The target is a YCII-related domain-containing protein from Actinomycetota, or possibly one domain of it.

Target sequence: MPQAGKSHLVIMFTVGPDDVAEGDRIFASHGEFMKGHPREGDVALLGYSVSKGPELSNPMDANSEPTGNTTFVVDEYYESPAGITRHWQDTTENWPEMSSSAPAWFAKATIVTLHNGTVVQAL

Starting nanobody, numbered sequentially along the chain: EVQLVESGGGLVQAGDSLRLSCTASGRIKNNDAVAWFRQAPGKEREFVSVILWSNGRTDYADSVRGRFSISADSAKNTVYLQMNSLKPEDTAVYYCAVGPALSDLALLRSSWYVHWGQGTQVTVSS

In silico complex, binder last:
């Protein structure tokens, strides 16, 4: 549950249609890996989700034509910035895909990131 | 698709300098990093240095810090590694590589990088 003052990591990956199935596989693996992150203390994972949907030709118009690409959005909320630091350590060292398929898939994506977000509004 | 060509290797004596070049054909994305790795016979490929394409931020392996300097010329699609005060333990094949600049820790690992050059030999005699 996001609360004002908590830390937020967001990464958006946009890929072409031939790469969607591999994205599905990678983020299923990522979801299983994220179960190992501590849920209490200063490094705690507070919330995690991966969503996907079509990229639109005009991002300011919800009714514009799809481009044919798919966007995956990874949302991770942490108790503090220490949680984001721990996440990258664990990902780099312990997520098997990071040493195999994930870098190649990331290289095919257009990527937008909020690395060190702070929640400023929450309900 | 990015293709990378290294050049500038050779045989030198300890204390000498060399400058390696890595020229890319194709687009290096703004969120990419370009790195140098090296591999001595019988050893694993090890991180040497990295530069972020968007802002020029650099990092170095401890074994080369202060002796090696990485730079980029974006107009020429080229990354340079200036190697000063060379030692026999710097002898290796040097590779350049490109990958996404998502994590500082991942950038130290060769498995992170997607596009690789063929390598250039640097031999430092005592």
């Amino acid at each position: 549950m996001p609360q004002a003052g908590k830390s937020h990591l967001v990464i958006m990956f946009t890929v072409g249609p031939d790469d969607v199935a591999e994205g599905d596989r990678i983020f299923a693996s990522h979801g299983e890996f994220m179960k190992g992150h501590p849920r209490e203390g200063d490094v705690a994972l507070l919330g995690y989700s991966v969503s996907k949907g079509p990229e639109l030709s005009n991002p300011m118009d919800a009714n514009s034509e799809p481009t044919g690409n798919t966007t995956f959005v990874v949302d991770e909320y942490y108790e503090s910035p220490a949680g984001i630091t721990r996440h990258w350590q664990d990902t780099t060292e312990n997520w098997p895909e990071m040493s195999s398929s994930a870098p190649a898939w990331f290289a095919k994506a257009t990527i937008v990131t909020l690395h060190n977000g702070t929640v400023v509004q929450a309900l | 698709e990015v293709q990378l060509v290294e050049s500038g290797g050779g045989l030198v004596q300890a204390g000498d300098s060399l400058r390696l070049s890595c020229t890319a054909s194709g687009r290096i994305k703004n969120n990419d990093a370009v790195a140098w790795f090296r591999q001595a016979p019988g050893k694993e490929r090890e991180f040497v240095s990295v530069i972020l394409w968007s802002n020029g931020r650099t990092d170095y392996a401890d074994s080369v810090r202060g002796r090696f300097s990485i730079s980029a010329d974006s107009a020429k699609n080229t990354v340079y590694l200036q190697m000063n005060s060379l030692k026999p333990e710097d002898t290796a094949v040097y590779y350049c590589a490109v990958g996404p600049a998502l994590s500082d820790l991942a950038l130290l690992r060769s498995s992170w990088y997607v596009h690789w050059g063929q390598g250039t030999q640097v031999t430092v005699s005592s």

All structures and effects on binding here are computed, and none has been tested experimentally.

Round 1. What's the verdict on tyrosine in place of the nanobody's Arg109, with aspartate in place of Trp112, both in CDR3?

Result: Unfavourable, with weaker predicted binding. In the starting design, our first reference, Arg109 rests against the target's Thr92 and hydrogen-bonds to its backbone, while Trp112 lies against the target's Met98 and Phe106. The variant cannot be placed reliably. Aspartate seems ill suited to those greasy partners, but either substitution could be responsible.

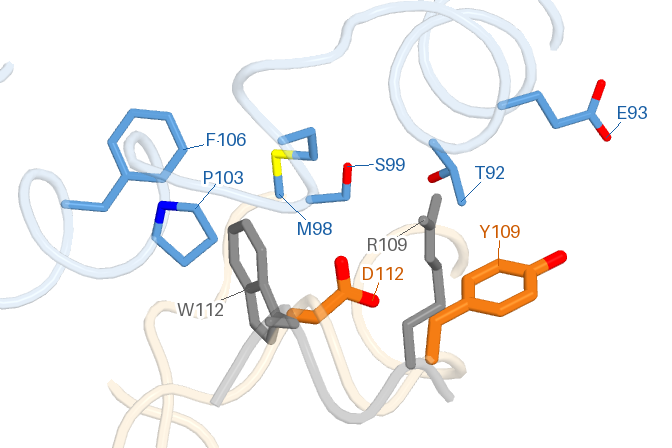
Tyr109 and Asp112 near the target's Thr92, Met98 and Phe106, with old side chains gray, new ones orange and target residues blue. Here and below, any dashes link polar atoms that lie close in one sampled model; the discussion ignores those that don't recur across predictions.

Round 2. Is predicted binding worse or better with lysine in place of Ser103 in CDR3?

Result: Worse. The serine touches the target's Trp88, and the lysine variant's position is uncertain. A charge may be hard to accommodate beside that aromatic ring.

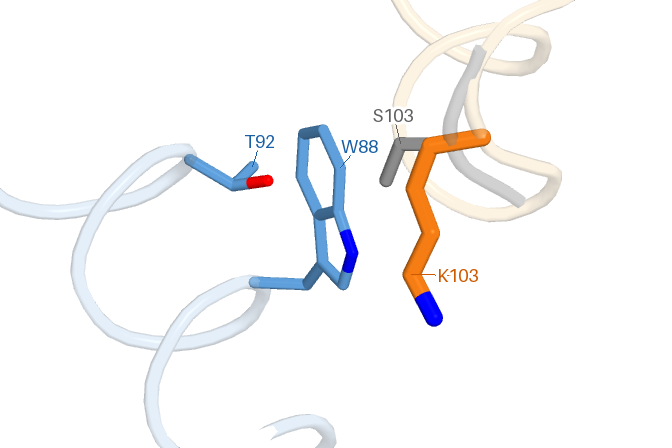
Lysine in place of Ser103, with the target's Trp88 and Thr92.

Round 3. Does the nanobody gain or lose predicted affinity with serine in place of Asn31 in CDR1 and histidine in place of Arg109?

Result: Neither; it is about unchanged, and the reference stays. Asn31 only grazes the target's Ile111, so it may have little to lose. Arg109's bond to the target's Thr92 may be dispensable too, though the variant has no dependable model to check.

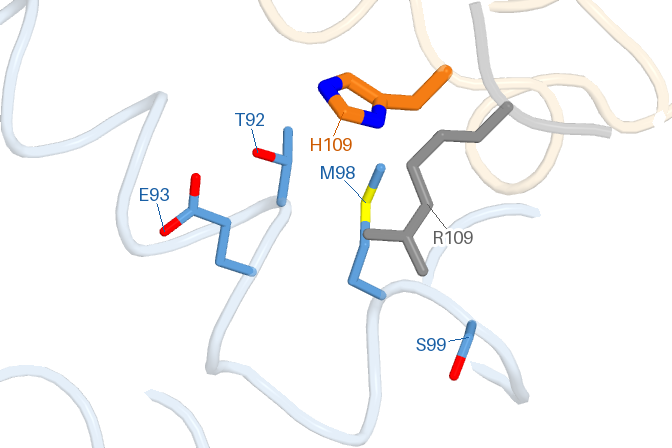
Histidine in place of Arg109, near the target's Thr92 and Glu93.

Round 4. Good or bad for predicted binding: arginine in place of Lys29 in CDR1?

Result: Neither, so lysine stays. Both side chains hydrogen-bond to the backbone of the target's Ala107 and Ala109. Either long, positive donor appears able to do this job.

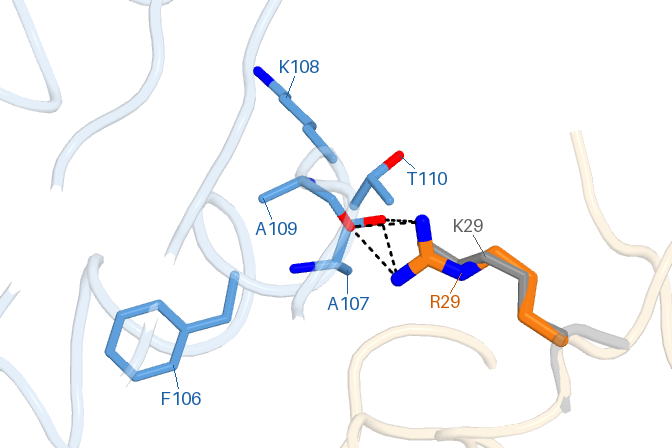
Arginine in place of Lys29, beside the target's Ala107 and Ala109.

Round 5. What's the verdict on alanine in place of Val114 in CDR3?

Result: Neutral. Predicted binding is much the same, and valine is kept. It sits against Pro103, Ala104 and Ala107 on a helical stretch of the target. The alanine variant's placement is unclear, but the outcome suggests that valine's extra methyl groups contribute little.

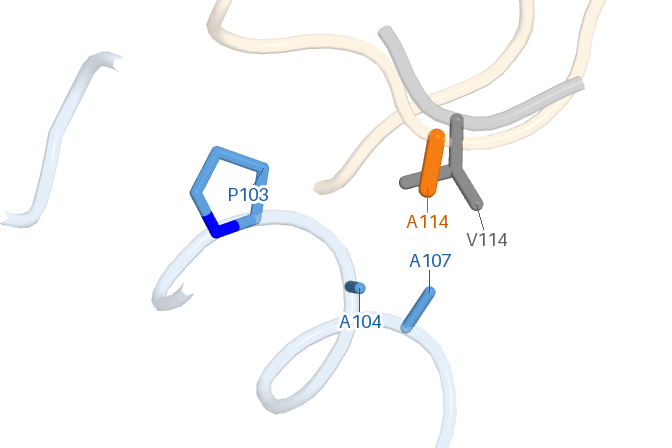
Alanine in place of Val114, facing the target's Pro103, Ala104 and Ala107.

Round 6. Is predicted binding worse or better with leucine in place of Val114?

Result: Worse. No trustworthy pose shows how leucine meets the proline and alanines that valine touches. Since shrinking the side chain is tolerated and lengthening it is not, space here is probably limited.

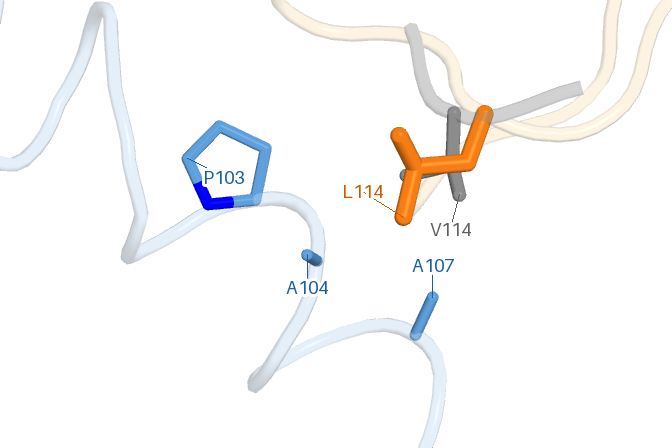
Leucine in place of Val114, facing the target's Pro103, Ala104 and Ala107.

Round 7. Does the nanobody gain or lose predicted affinity with leucine in place of Asp32 in CDR1 and threonine in place of Ser111 in CDR3?

Result: It gains a great deal, and this variant becomes the reference. Asp32 has no lasting contact, whereas leucine settles against the target's Ala107. Ser111 only brushes the target's Met98, Ser99 and Pro103, whereas threonine sits firmly on Ser99.

Nearby, the nanobody's Lys29 gains a hydrogen bond to the backbone of the target's Lys108, and Asn31 bonds to the backbone of the target's Phe106 and Ala109. Arg109 loses its bond to the target's Thr92. Added nonpolar contact plausibly helps, but the credit belongs to the pair.

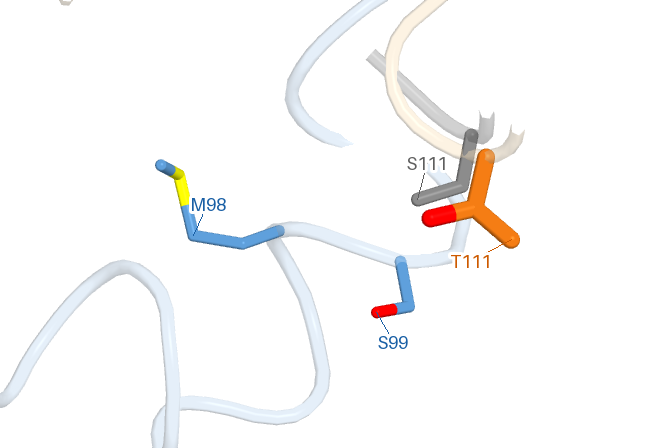
Threonine in place of Ser111, with the target's Met98 and Ser99.

Round 8. Good or bad for predicted binding: valine in place of Thr111?

Result: Bad, so threonine stays. Valine keeps the contact with the target's Ser99, and the nanobody's Ser103 and Arg109 even gain hydrogen bonds to the target's Thr92. The contacts therefore don't explain the decline. Valine has threonine's shape without its hydroxyl, which hints that some polarity is useful here.

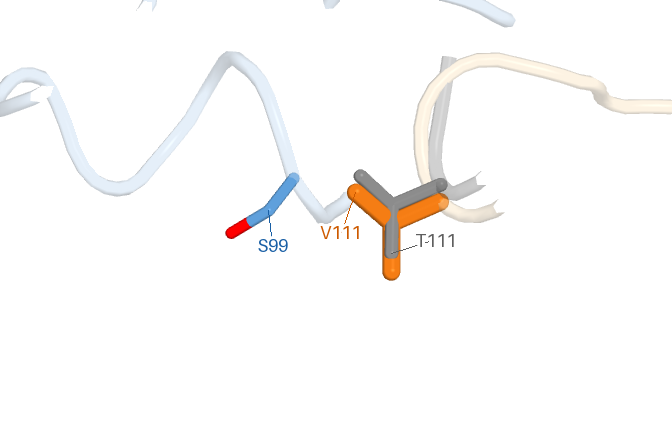
Valine in place of Thr111, beside the target's Ser99.

Round 9. What's the verdict on tryptophan in place of Ser103?

Result: Favourable: predicted binding improves, and tryptophan joins the reference. Serine's packing is limited to the target's Trp88, but the large ring also reaches Thr91, Met98 and Phe106 and hydrogen-bonds to Thr92. The neighbouring nanobody residue, Leu102, leaves Trp88 and gains a bond from its backbone to the target's His115.

Recall that lysine fares worse here. The site seems to reward a broad, uncharged ring that covers nonpolar surface while still donating a hydrogen bond.

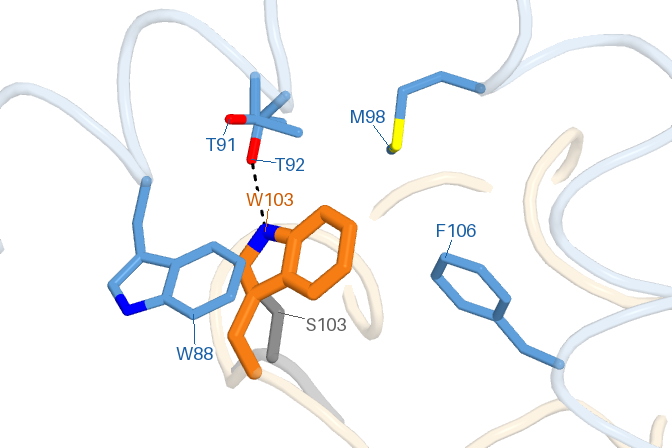
Tryptophan in place of Ser103, among the target's Trp88, Thr91, Thr92, Met98 and Phe106.

Round 10. Is predicted binding worse or better with arginine in place of Leu32 and glutamine in place of Trp112?

Result: Far worse. In the reference, Leu32 touches the target's Ala107, and Trp112 covers the target's Met98, Pro103 and Phe106. Both replacements bring polar groups to nonpolar partners, a likely cause. The variant has no reliable pose, and the two effects cannot be separated.

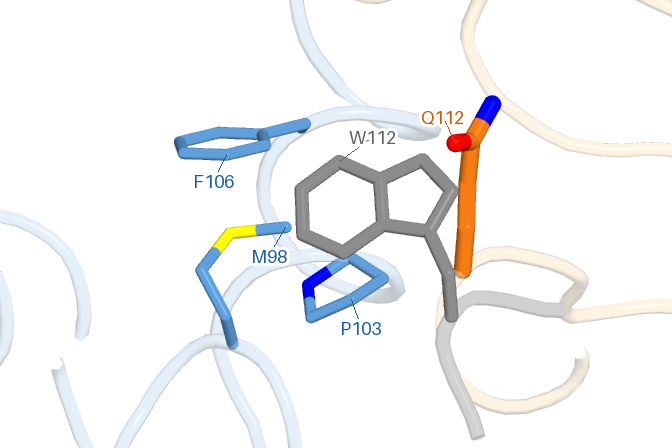
Glutamine in place of Trp112, near the target's Met98, Pro103 and Phe106.

Round 11. Does the nanobody gain or lose predicted affinity with valine in place of Leu102 in CDR3?

Result: It loses affinity in the model. Leucine reaches the target's Ile11, on a strand, as well as Phe13 and Phe106. Of these, valine keeps only Phe106, although the backbone bond to His115 survives. The nanobody's Trp103 also loses the target's Phe106, while Trp112 picks up the target's Ala102. Valine is probably too short to fill this hydrophobic space.

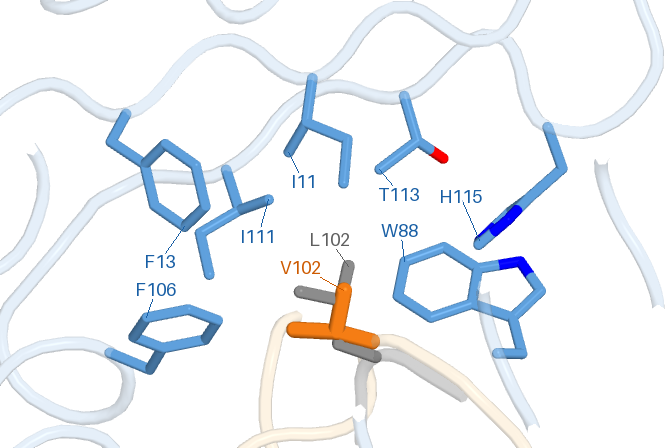
Valine in place of Leu102, with the target's Ile11, Phe13, Phe106 and His115.

Round 12. Good or bad for predicted binding: glutamate in place of Leu102?

Result: Very bad. The model cannot settle on a placement. Glutamate has the length that valine lacks, but it would carry a carboxylate toward leucine's isoleucine and phenylalanine partners. Stripping water from a charge is costly, so this position seems to need nonpolar character as well as reach.

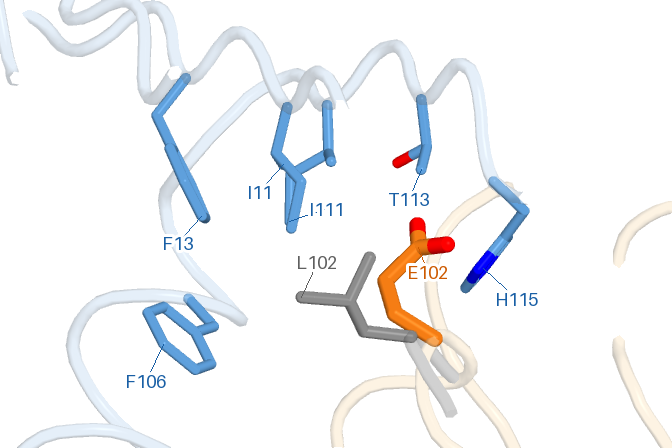
Glutamate in place of Leu102, near the target's Ile11, Phe13 and Phe106.

Round 13. What's the verdict on glycine in place of Ala106 and isoleucine in place of Trp112, both in CDR3?

Result: Unfavourable, with much weaker predicted binding. Alanine's light touch on the target's Thr92 and Met98 disappears. Isoleucine merely skims the target's Met98 and Pro103 and misses Phe106, all of which tryptophan covers. The nanobody's Leu102 also loses the target's Ile11, and Trp103 loses the target's Phe106.

A smaller hydrophobic group may be unable to replace the ring, and glycine may loosen the loop. Neither substitution is tested alone.

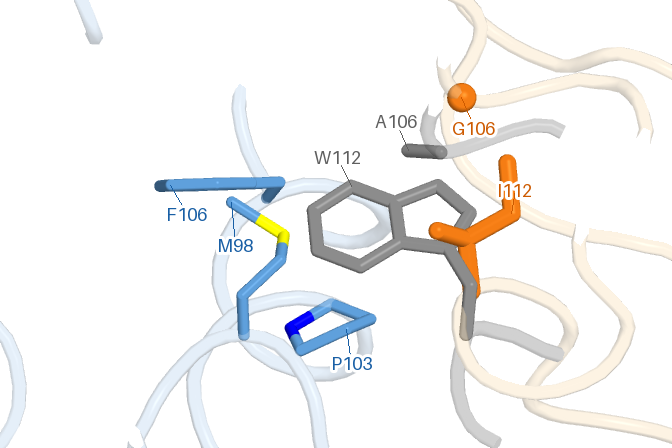
Ile112 and Gly106 in the nanobody, with the target's Met98, Pro103 and Phe106.

Round 14. Is predicted binding worse or better with histidine in place of Leu105 in CDR3?

Result: Far worse. Leucine lies against the target's helical Gln89 and Thr92, and histidine retains only Thr92. Polar residues have carbon-rich portions too, and leucine may fit those better than a flat, polar ring does. That small change in contacts doesn't fully explain so large a drop.

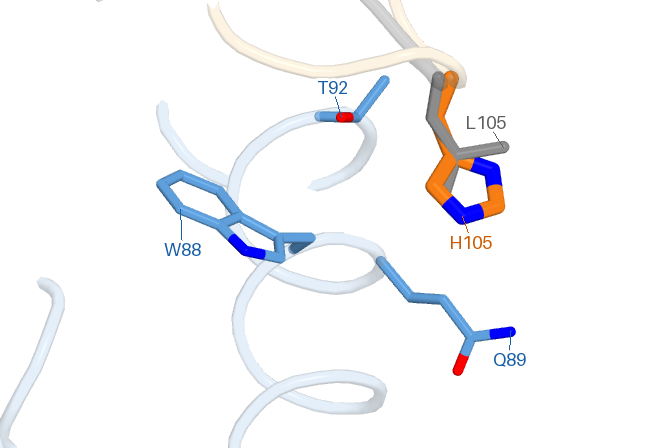
Histidine in place of Leu105, beside the target's Trp88, Gln89 and Thr92.

Round 15. Does the nanobody gain or lose predicted affinity with tyrosine in place of Leu32?

Result: It gains, and the tyrosine variant is the new reference. Like leucine, tyrosine rests on the target's Ala107. The nanobody's Val114 now meets that alanine too, and Trp112 adds the target's Ala102. Meanwhile, the hydrogen bonds that Lys29 and Asn31 acquired in round 7 vanish. Closer nonpolar packing along the helical surface may outweigh their loss.

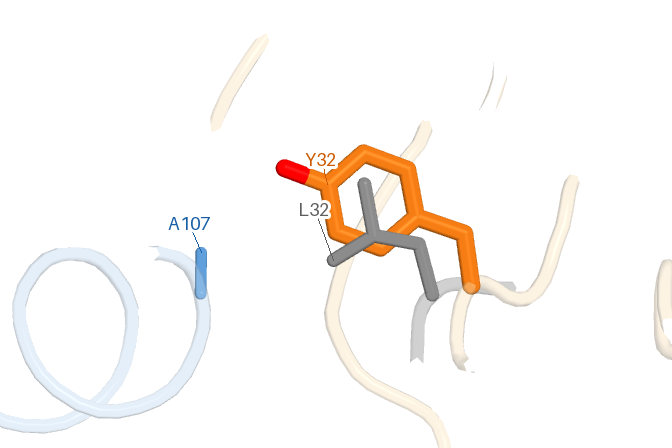
Tyrosine in place of Leu32, beside the target's Ala107.

Round 16. Good or bad for predicted binding: histidine in place of Tyr32, with serine in place of Leu102?

Result: Very bad, and the reference stands. There, Tyr32 contacts the target's Ala107, and Leu102 now leans on the target's Trp88 and Phe106. Both replacements are smaller and more polar, and the variant's pose is doubtful. Serine's shortness and polarity fit the earlier losses at position 102, but histidine may contribute too.

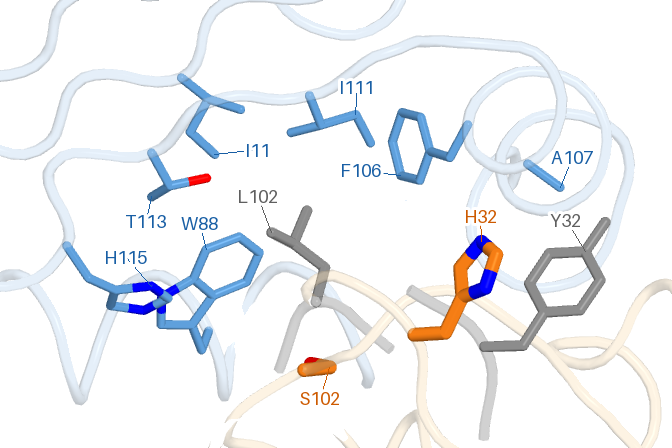
Ser102 and His32 in the nanobody, with target residues including Trp88, Phe106 and Ala107.

The best design overall comes from round 15. It carries tyrosine in place of Asp32, tryptophan in place of Ser103 and threonine in place of Ser111. Its interface is modelled with confidence, and its predicted binding is far better than at the start.

Final sequence: EVQLVESGGGLVQAGDSLRLSCTASGRIKNNYAVAWFRQAPGKEREFVSVILWSNGRTDYADSVRGRFSISADSAKNTVYLQMNSLKPEDTAVYYCAVGPALWDLALLRSTWYVHWGQGTQVTVSS

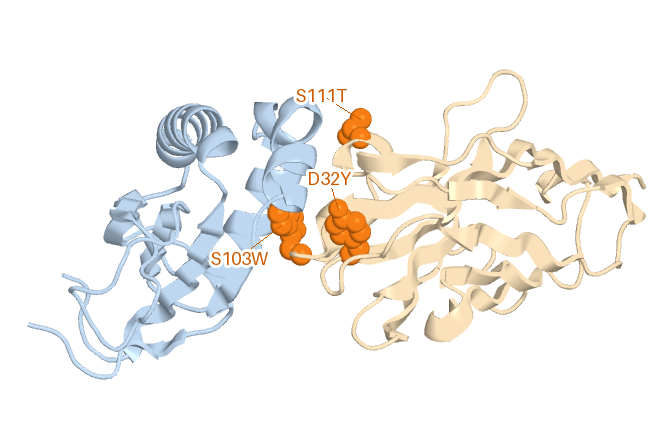
The final complex, with the target pale blue, the nanobody pale orange and the side chains that differ from the start as orange spheres.

So what does this target want? The predictions favour broad, mostly nonpolar coverage of its helical surface, chiefly by CDR3. The nanobody's Leu102 and Pro100 meet the target's Phe106, with the leucine also touching Trp88. Trp103 spans the target's Trp88, Thr91 and Met98 and bonds to Thr92, while Trp112 covers the target's Met98, Ala102, Pro103 and Phe106. Leucine is preferred at nanobody position 105, against the target's Gln89 and Thr92.

Around this core, the models favour tyrosine at nanobody position 32 and a small side chain at 114, both facing the target's Ala107, and threonine at 111 against the target's Ser99. Lysine or arginine serves at 29 to bond with the target's backbone. Arg109 ends with a backbone bond to the target's Thr92 and a salt bridge to Glu93, though it may be replaceable.

The predictions argue against glutamate or a shorter side chain at nanobody position 102, lysine at 103, histidine at 105, valine at 111 and leucine at 114. Every variant lacking Trp112 also fares worse, although each carries another substitution. Here, well-fitted nonpolar side chains appear to matter more than extra hydrogen bonds.